# Antibody design against a Fusobacterium YopX protein domain-containing protein

Target sequence: MSFEVITVGIFKGSSYVITHIDDGRYNWYCGYVEVPKNHIYFEQHYDDINDIECHGGLTYSGYRFRDGAYYIGFDTNHFDSEPCNNVVFVENECLNIIDQLIKLNN

Starting Fv, with heavy (HC) and light (LC) chains each numbered sequentially: VH: EVQLVQSGAEVKKPGESLKISCKGSGYRFEVSFLAWVRQMPGKGLEWMGMIDSYTSGTRYSPSFQGQVTISADKSITTAYLQWSSLKASDTAMYYCARFKSSSRYVLGYWGQGTLVTVSS VL: DIVMTQTPLSSPVTLGQPASISCRSSQSLLDSDGDNMLSWLQQRPGQPPRLLIYKASRRFSGVPDRFSGSGAGTDFTLKISRVEAEDVGVYYCMQSKEFPHTFGGGTKVEIK

Co-folded model of the target and the binder:
Amino acid sequence: MSFEVITVGIFKGSSYVITHIDDGRYNWYCGYVEVPKNHIYFEQHYDDINDIECHGGLTYSGYRFRDGAYYIGFDTNHFDSEPCNNVVFVENECLNIIDQLIKLNN
Amino acid sequence: EVQLVQSGAEVKKPGESLKISCKGSGYRFEVSFLAWVRQMPGKGLEWMGMIDSYTSGTRYSPSFQGQVTISADKSITTAYLQWSSLKASDTAMYYCARFKSSSRYVLGYWGQGTLVTVSS
Amino acid sequence: DIVMTQTPLSSPVTLGQPASISCRSSQSLLDSDGDNMLSWLQQRPGQPPRLLIYKASRRFSGVPDRFSGSGAGTDFTLKISRVEAEDVGVYYCMQSKEFPHTFGGGTKVEIK
């Protein structure tokens, strides 16, 4: 299994990270979006986050990539994911998740 | 709030076609997954299949493959279940259900049901 | 297909007393992330199903804390600590570990 960071970006002050995973048979992407410390979902498990919507649903929550940074994430490892299994789709979803987080914090 | 509103009850004869609908609101329908579930009179629940509204890709239970068609029109946030030729054994309640947004493959929201009665 | 077997088929319960429903799967429901992909649904008379419990033990939003789920692998239990009149209905377990998703046969809870 291999793991590679493809994209690191910032949108409206929030960081996002896109990774690529290849397990020898299948490959997919993961999108990760930083949750700011002052957000209601900071340190919340993704199962308890019901107001953030993305393709395939949230599948990750935790500290990752740098000290003190909390992320929520999703992946393209689900049924019928072929059309979505690319960096462009995943990046747009990351940006959309950031917009949703901002809307909830207002 | 998340809402799934299904089309009204149907009374049909064997051999007729039918398309029932499930309209979603209060969420990003265009990136969601939706399932159809059958409940025959006096019986339990049967998972029929699902659709990804974004790709229009479908997955059917083997028991329903080739028996029904699942589709969606994301421009009007509506999913469909359709038969080309109804049988009496299609008499049942049909539910649509949306997966929870924060956990994969968890049926968190359900429509009110559409009763389909097929009789001569 | 993963076969889901529920027991008992019917559970008459005195009001205010506990109820316990068992669900067993023909294969492990544990996924690669360590989650048991088992949900519990309630169907009150004349109503659509509603989600109670997911991932074996997590309570869905708005579900009273008298409902609890436990178990792992192939053996799961739904408990109602004190049955109320509104809890009458049929309870289903459902696996979402692999396609097709499958339901148990249901357990009817009724007041005796």
């Amino acid at each position: 299994m291999s793991f590679e960071v493809i994209t690191v970006g910032i949108f409206k002050g929030s960081s996002y990270v896109i990774t690529h995973i290849d397990d020898g048979r299948y490959n997919w992407y993961c999108g990760y979006v930083e949750v700011p410390k002052n957000h209601i979902y900071f340190e919340q498990h993704y199962d308890d986050i019901n107001d953030i919507e993305c393709h395939g649903g949230l599948t990750y929550s935790g500290y990752r990539f740098r000290d003190g940074a909390y992320y929520i994430g999703f992946d393209t490892n689900h049924f019928d994911s072929e059309p979505c299994n690319n960096v462009v789709f995943v990046e747009n979803e990351c940006l959309n998740i950031i917009d949703q987080l901002i809307k909830l914090n207002n | 709030e998340v809402q799934l509103v299904q089309s009204g009850a149907e009374v049909k004869k064997p051999g007729e076609s039918l398309k029932i609908s499930c309209k979603g609101s209060g969420y990003r329908f265009e990136v969601s997954f939706l399932a159809w579930v059958r409940q025959m009179p006096g019986k339990g629940l049967e998972w029929m299949g699902m659709i990804d509204s974004y790709t229009s890709g479908t997955r059917y239970s083997p028991s329903f493959q080739g028996q029904v068609t699942i589709s969606a029109d994301k421009s009007i946030t509506t999913a469909y279940l359709q038969w080309s030729s109804l049988k009496a054994s299609d008499t049942a309640m049909y539910y649509c259900a949306r997966f929870k947004s924060s956990s994969r493959y968890v049926l968190g929201y359900w429509g009110q049901g559409t009763l389909v009665t097929v009789s001569s | 297909d993963i076969v889901m077997t529920q027991t008992p088929l019917s559970s008459p319960v005195t009001l205010g007393q506990p109820a316990s429903i068992s669900c067993r799967s023909s294969q492990s429901l544990l996924d690669s992330d360590g989650d048991n992909m088992l949900s519990w649904l309630q169907q009150r008379p004349g109503q659509p199903p509603r989600l109670l419990i997911y991932k074996a033990s997590r309570r869905f939003s708005g579900v009273p804390d008298r409902f609890s789920g436990s178990g792992a692998g192939t053996d799961f239990t739904l408990k109602i600590s004190r049955v109320e009149a509104e809890d009458v209905g049929v309870y289903y377990c459902m696996q979402s570990k692999e396609f097709p998703h499958t339901f148990g046969g249901g357990t009817k809870v009724e007041i005796k």

Every structure and effect described here comes from computational prediction rather than measurement.

## Design 1: HC position 103

Swapping S to G at HC position 103, in CDR-H3, is predicted to strengthen binding. The serine hydrogen-bonds to target D47, whereas the glycine makes a backbone-to-backbone hydrogen bond with target L58. Lacking a side chain, glycine probably lets the loop settle against the target's main chain. The gain comes although HC K100 and R104 lose some hydrogen bonding. This design becomes the template.

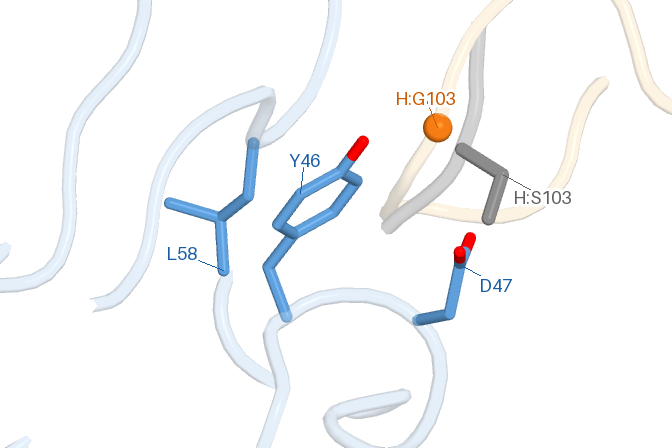
S to G at HC 103, with the old side chain gray, the new residue orange, and target Y46, D47 and L58 blue. Each close-up shows one of several predicted models, with close polar atoms joined by dashes; the text follows the consensus of the predictions, so the two can differ.

## Design 2: HC position 31

V to H at HC position 31, in CDR-H1, is predicted to weaken binding. Valine rests against target C54 and H55. Histidine keeps the C54 contact and hydrogen-bonds to target E93 and the H55 backbone. However, HC R28 loses its salt bridge to target E93 and contacts with E53, so the new bonds may come at a neighbor's expense. The template keeps valine.

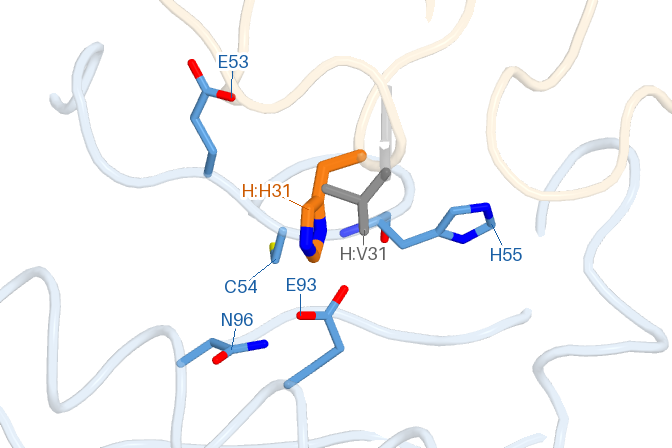
V to H at HC 31, beside target E53, C54, H55 and E93.

## Design 3: HC position 103 and LC position 54

Together, G to F at HC position 103 and Y to P at LC position 54 are predicted to weaken binding. Phenylalanine leans on target D47 and gives up the backbone bond to L58. In the LC framework, tyrosine touches target D47 and hydrogen-bonds to its backbone, while proline makes no lasting contact. Either loss could matter, and neither swap is kept.

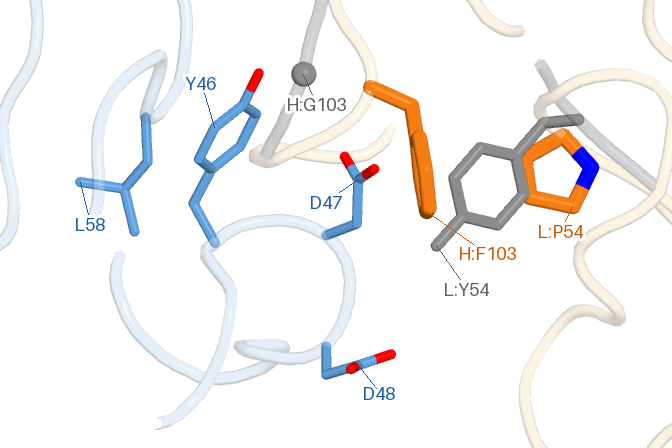
G to F at HC 103 and Y to P at LC 54, with target Y46, D47, D48 and L58.

## Design 4: HC positions 57 and 59

Pairing G to Y at HC position 57 with R to F at HC position 59 is predicted to weaken binding greatly. In the template's CDR-H2, glycine only grazes target F79 and D80, and arginine lies against F79. The altered antibody cannot be placed reliably on the target, so no new contacts explain the drop. The template stands.

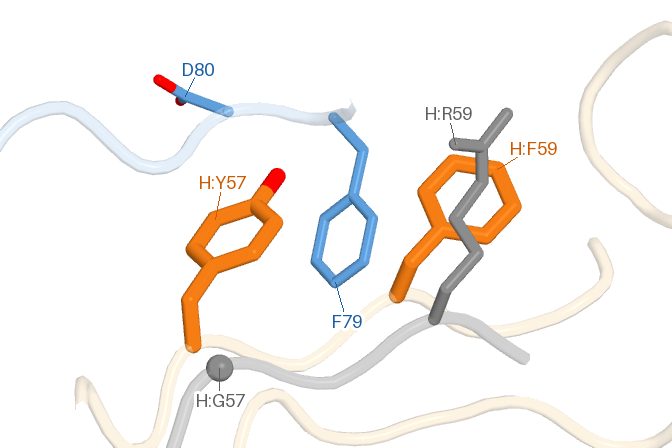
G to Y at HC 57 and R to F at HC 59, near target F79 and D80.

## Design 5: HC positions 52 and 54

This design combines D to Y at HC position 52 with Y to V at HC position 54, and is predicted to weaken binding. HC Y52 preserves the aspartate's hydrogen bond to target H55 and reaches G56 and H78. But where HC Y54 covers target H55, C84 and F89, valine merely brushes C84. HC Y105 and LC F99 also stop packing against target F79. Lost aromatic packing plausibly outweighs the additions, and both swaps are dropped.

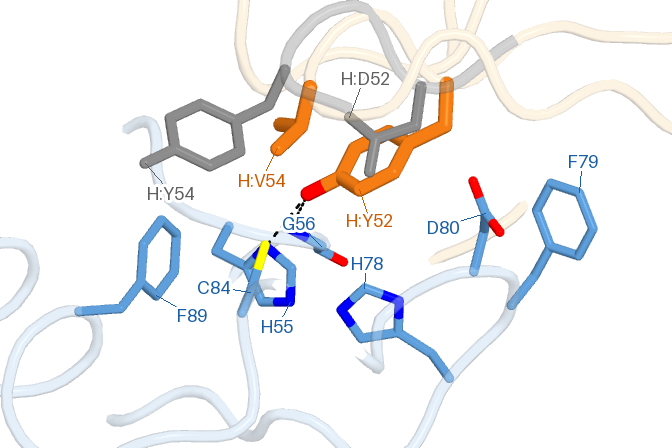
D to Y at HC 52 and Y to V at HC 54, with target H55, F79, C84 and F89.

## Design 6: HC position 101

An S to Y swap at HC position 101 is predicted to weaken binding. This CDR-H3 serine hydrogen-bonds to the backbone of target N50 and pairs its own backbone with that of L58. Tyrosine lies across target N50, D51 and E53 without either bond, suggesting that the ring is too bulky for this close polar fit. Serine stays.

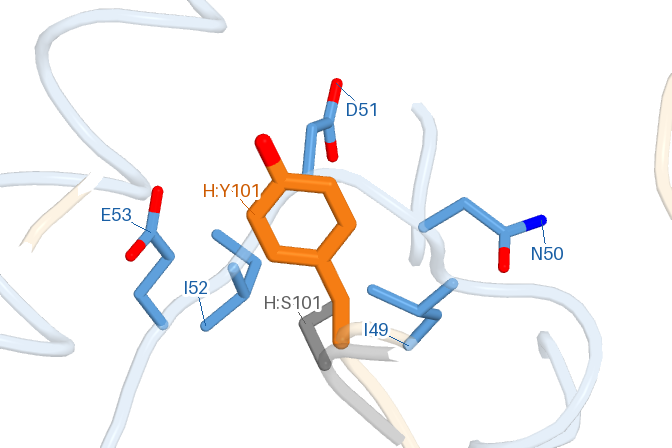
S to Y at HC 101, alongside target N50, D51 and E53.

## Design 7: HC position 54

On its own, Y to V at HC position 54 is predicted to weaken binding. Valine still touches target H55 but misses C84 and F89, which the tyrosine reaches. This largely nonpolar patch seems to suit a broad ring, and its loss could account for at least part of design 5's result. The template retains tyrosine.

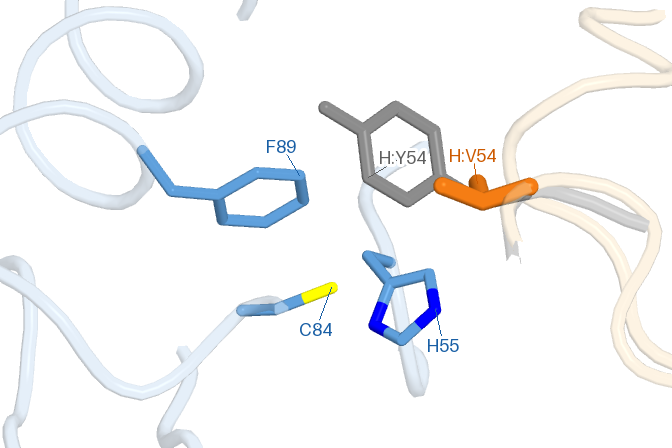
Y to V at HC 54, with target H55, C84 and F89.

## Design 8: HC positions 99 and 103

F to V at HC position 99, made with G to S at HC position 103, is predicted to weaken binding. Neither residue at HC 99 consistently touches the target. Serine regains its hydrogen bond to target D47, and the L58 backbone bond disappears. Reversing design 1 may be explanation enough, though an indirect effect of HC V99 remains possible. Neither swap carries forward.

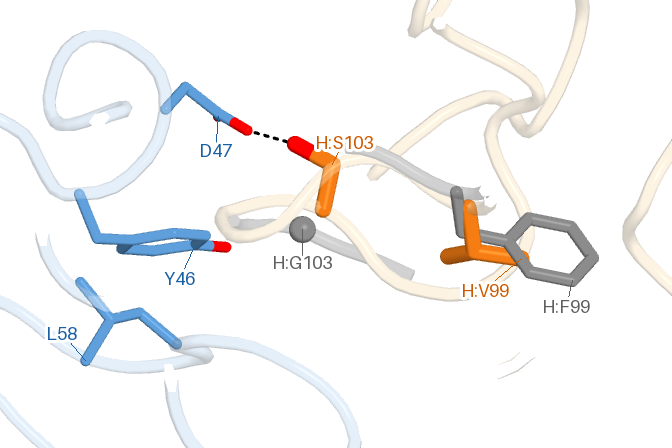
F to V at HC 99 and G to S at HC 103, with target Y46, D47 and L58.

## Design 9: LC position 30

With L to V at LC position 30, predicted binding is essentially unchanged. Neither side chain at this CDR-L1 site has a stable contact with the target, which probably explains why shortening it matters little. The template keeps leucine.

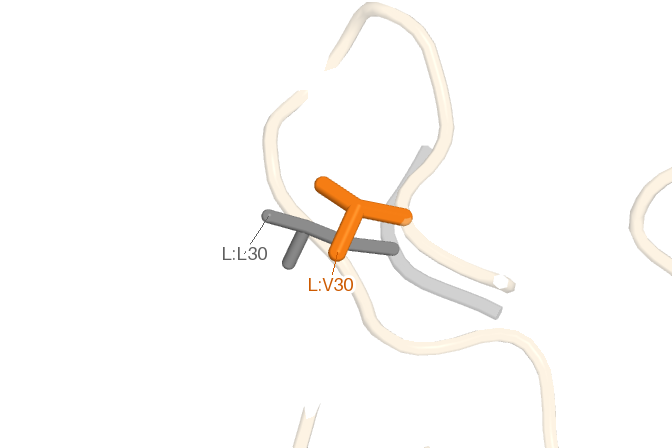
L to V at LC 30, with no target residue near enough to draw.

## Design 10: HC position 103

Changing G to I at HC position 103 is predicted to weaken binding. Isoleucine sits against target D47, but the backbone bond to L58 is gone, as is the bond from HC S101 to the target N50 backbone. Polar and hydrophobic side chains here have both traded L58 for D47, which suggests that the loop's fit matters more than side-chain chemistry. Glycine remains.

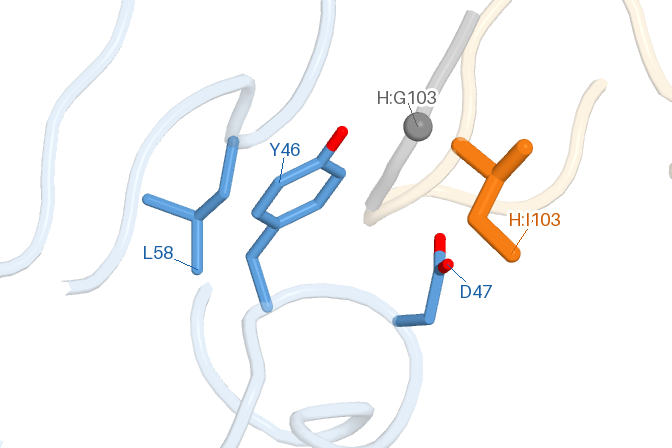
G to I at HC 103, near target Y46, D47 and L58.

## Design 11: HC position 53

S to M at HC position 53, in CDR-H2, is predicted to strengthen binding. Neither residue holds a contact with the target, although elsewhere HC Y27 now meets target Q100. The contacts offer no clear explanation; methionine may act indirectly by adjusting the neighboring loops. This design is the new template.

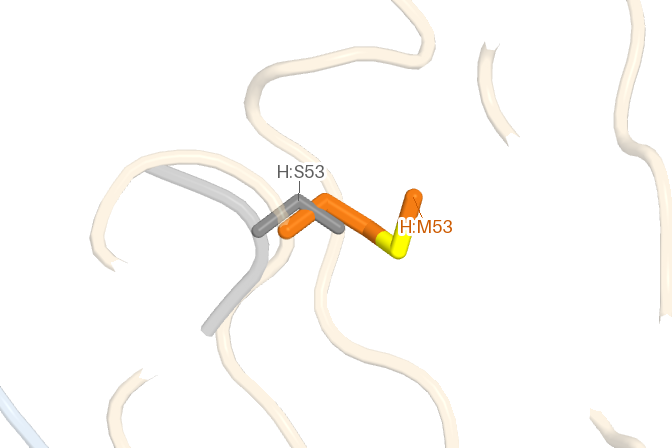
S to M at HC 53, with no target residue close enough to show.

## Design 12: HC position 58

Swapping T to N at HC position 58 is predicted to leave binding about the same. Both small polar residues only skim target F79, so there appears to be little to gain or lose in the exchange. Threonine stays in the template.

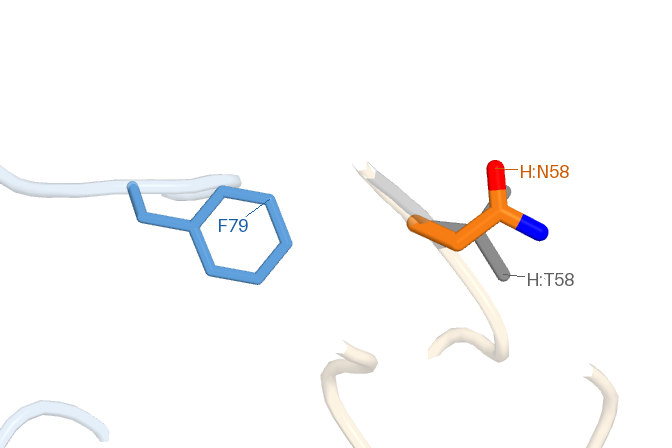
T to N at HC 58, beside target F79.

## Design 13: HC positions 27 and 98

Y to T at HC position 27 and R to K at HC position 98 are jointly predicted to strengthen binding. Threonine gives up the tyrosine's packing against target Q100 and lightly touches E53. Lysine preserves the arginine's salt bridge to target E53, and HC S101 gains packing against that same glutamate. The fit around it may improve, but neither swap can be credited alone. Both enter the template.

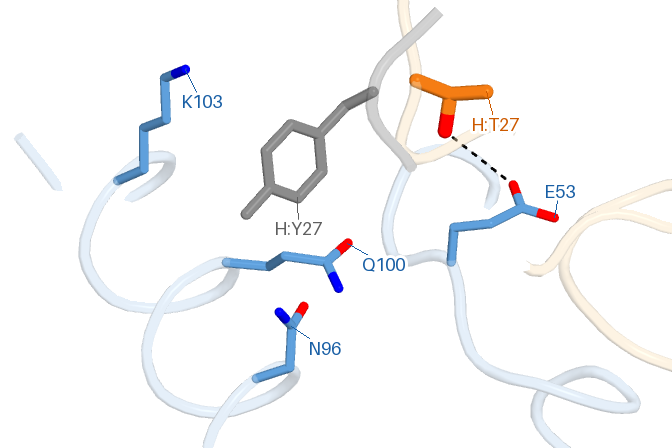
Y to T at HC 27, with target E53, N96, Q100 and K103.

## Design 14: HC positions 50 and 101

Combining M to I at HC position 50 with S to R at HC position 101 is predicted to weaken binding. Isoleucine contacts target F79 as methionine does. Arginine keeps the backbone bond to target L58 and adds a salt bridge to E53, but lacks serine's hydrogen bonds to the N50 and I52 backbones. As in design 6, losing serine's bonding may be the cost, though isoleucine could contribute. The template is unchanged.

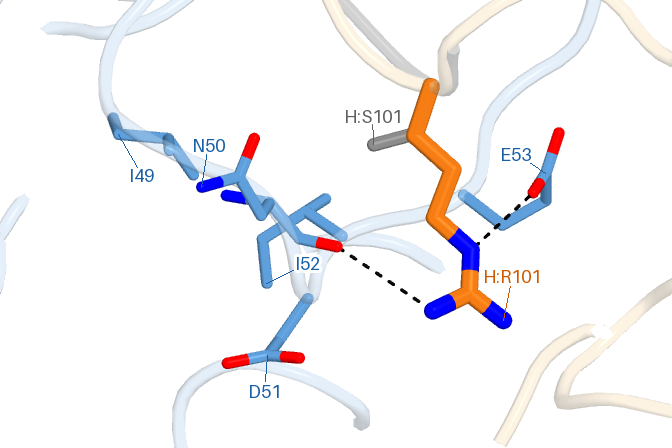
S to R at HC 101, alongside target N50, I52 and E53.

## Design 15: HC positions 31 and 103

V to I at HC position 31, together with G to N at HC position 103, is predicted to weaken binding sharply. Isoleucine keeps valine's contacts with target C54 and H55 and adds E53. Asparagine exchanges the target L58 backbone bond for a hydrogen bond to D47, and HC S102 loses its packing against target Y46. This echoes the other replacements of HC G103, but the size of the drop cannot be assigned to either swap. Both are discarded.

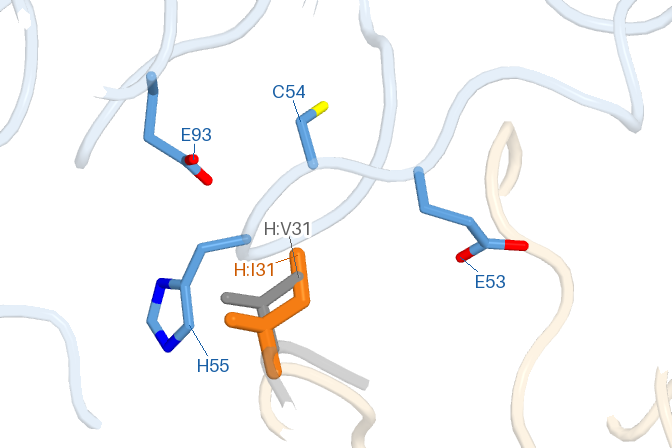
V to I at HC 31, with target E53, C54, H55 and E93.

## The final design and what the predictions favor

Design 13 is the best overall and is predicted to bind far more strongly than the starting antibody. Its swaps are all in the HC: Y to T at position 27, S to M at 53, R to K at 98 and S to G at 103.

Final sequence: VH: EVQLVQSGAEVKKPGESLKISCKGSGTRFEVSFLAWVRQMPGKGLEWMGMIDMYTSGTRYSPSFQGQVTISADKSITTAYLQWSSLKASDTAMYYCAKFKSSGRYVLGYWGQGTLVTVSS VL: DIVMTQTPLSSPVTLGQPASISCRSSQSLLDSDGDNMLSWLQQRPGQPPRLLIYKASRRFSGVPDRFSGSGAGTDFTLKISRVEAEDVGVYYCMQSKEFPHTFGGGTKVEIK

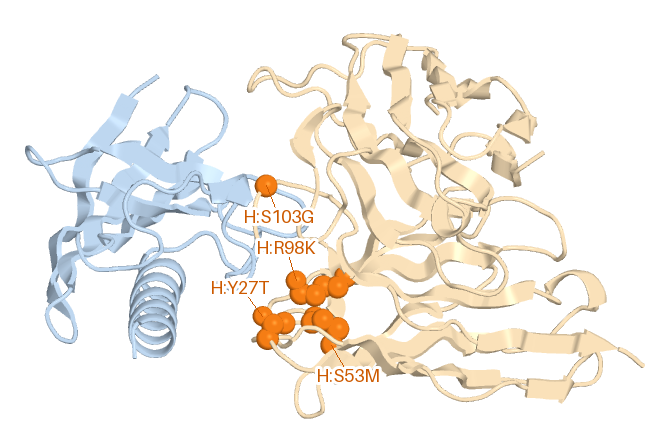
The whole final complex, with the target pale blue, the binder pale orange, and side chains that differ from the start as orange spheres.

The predictions favor a CDR-H3 that lies close to the target's backbone, with serine at HC 101 and glycine at HC 103 both bonding to target L58. Around it, positive side chains meet acidic ones: HC R28, K98 and R104 pair with target E93, E53 and D75 respectively, while LC K55 and R58 engage target D47.

They also favor broad aromatic and hydrophobic packing. HC Y54 spans target H55, C84 and F89, and compact HC V31 fits against target C54 and H55. HC F33, M50, R59 and Y105 join LC F99 around target F79. Many of these roles, like most of the salt bridges, rest on modelled contacts alone. HC M53 and the HC T27/K98 pair are favored for less certain reasons.

The predictions argue against adding a side chain at HC 103, enlarging HC 101, shrinking HC Y54 to valine, placing histidine at HC 31, or putting aromatic rings at HC 57 and 59 together. On this target, a new side-chain contact seldom appears to repay the loss of a close backbone fit.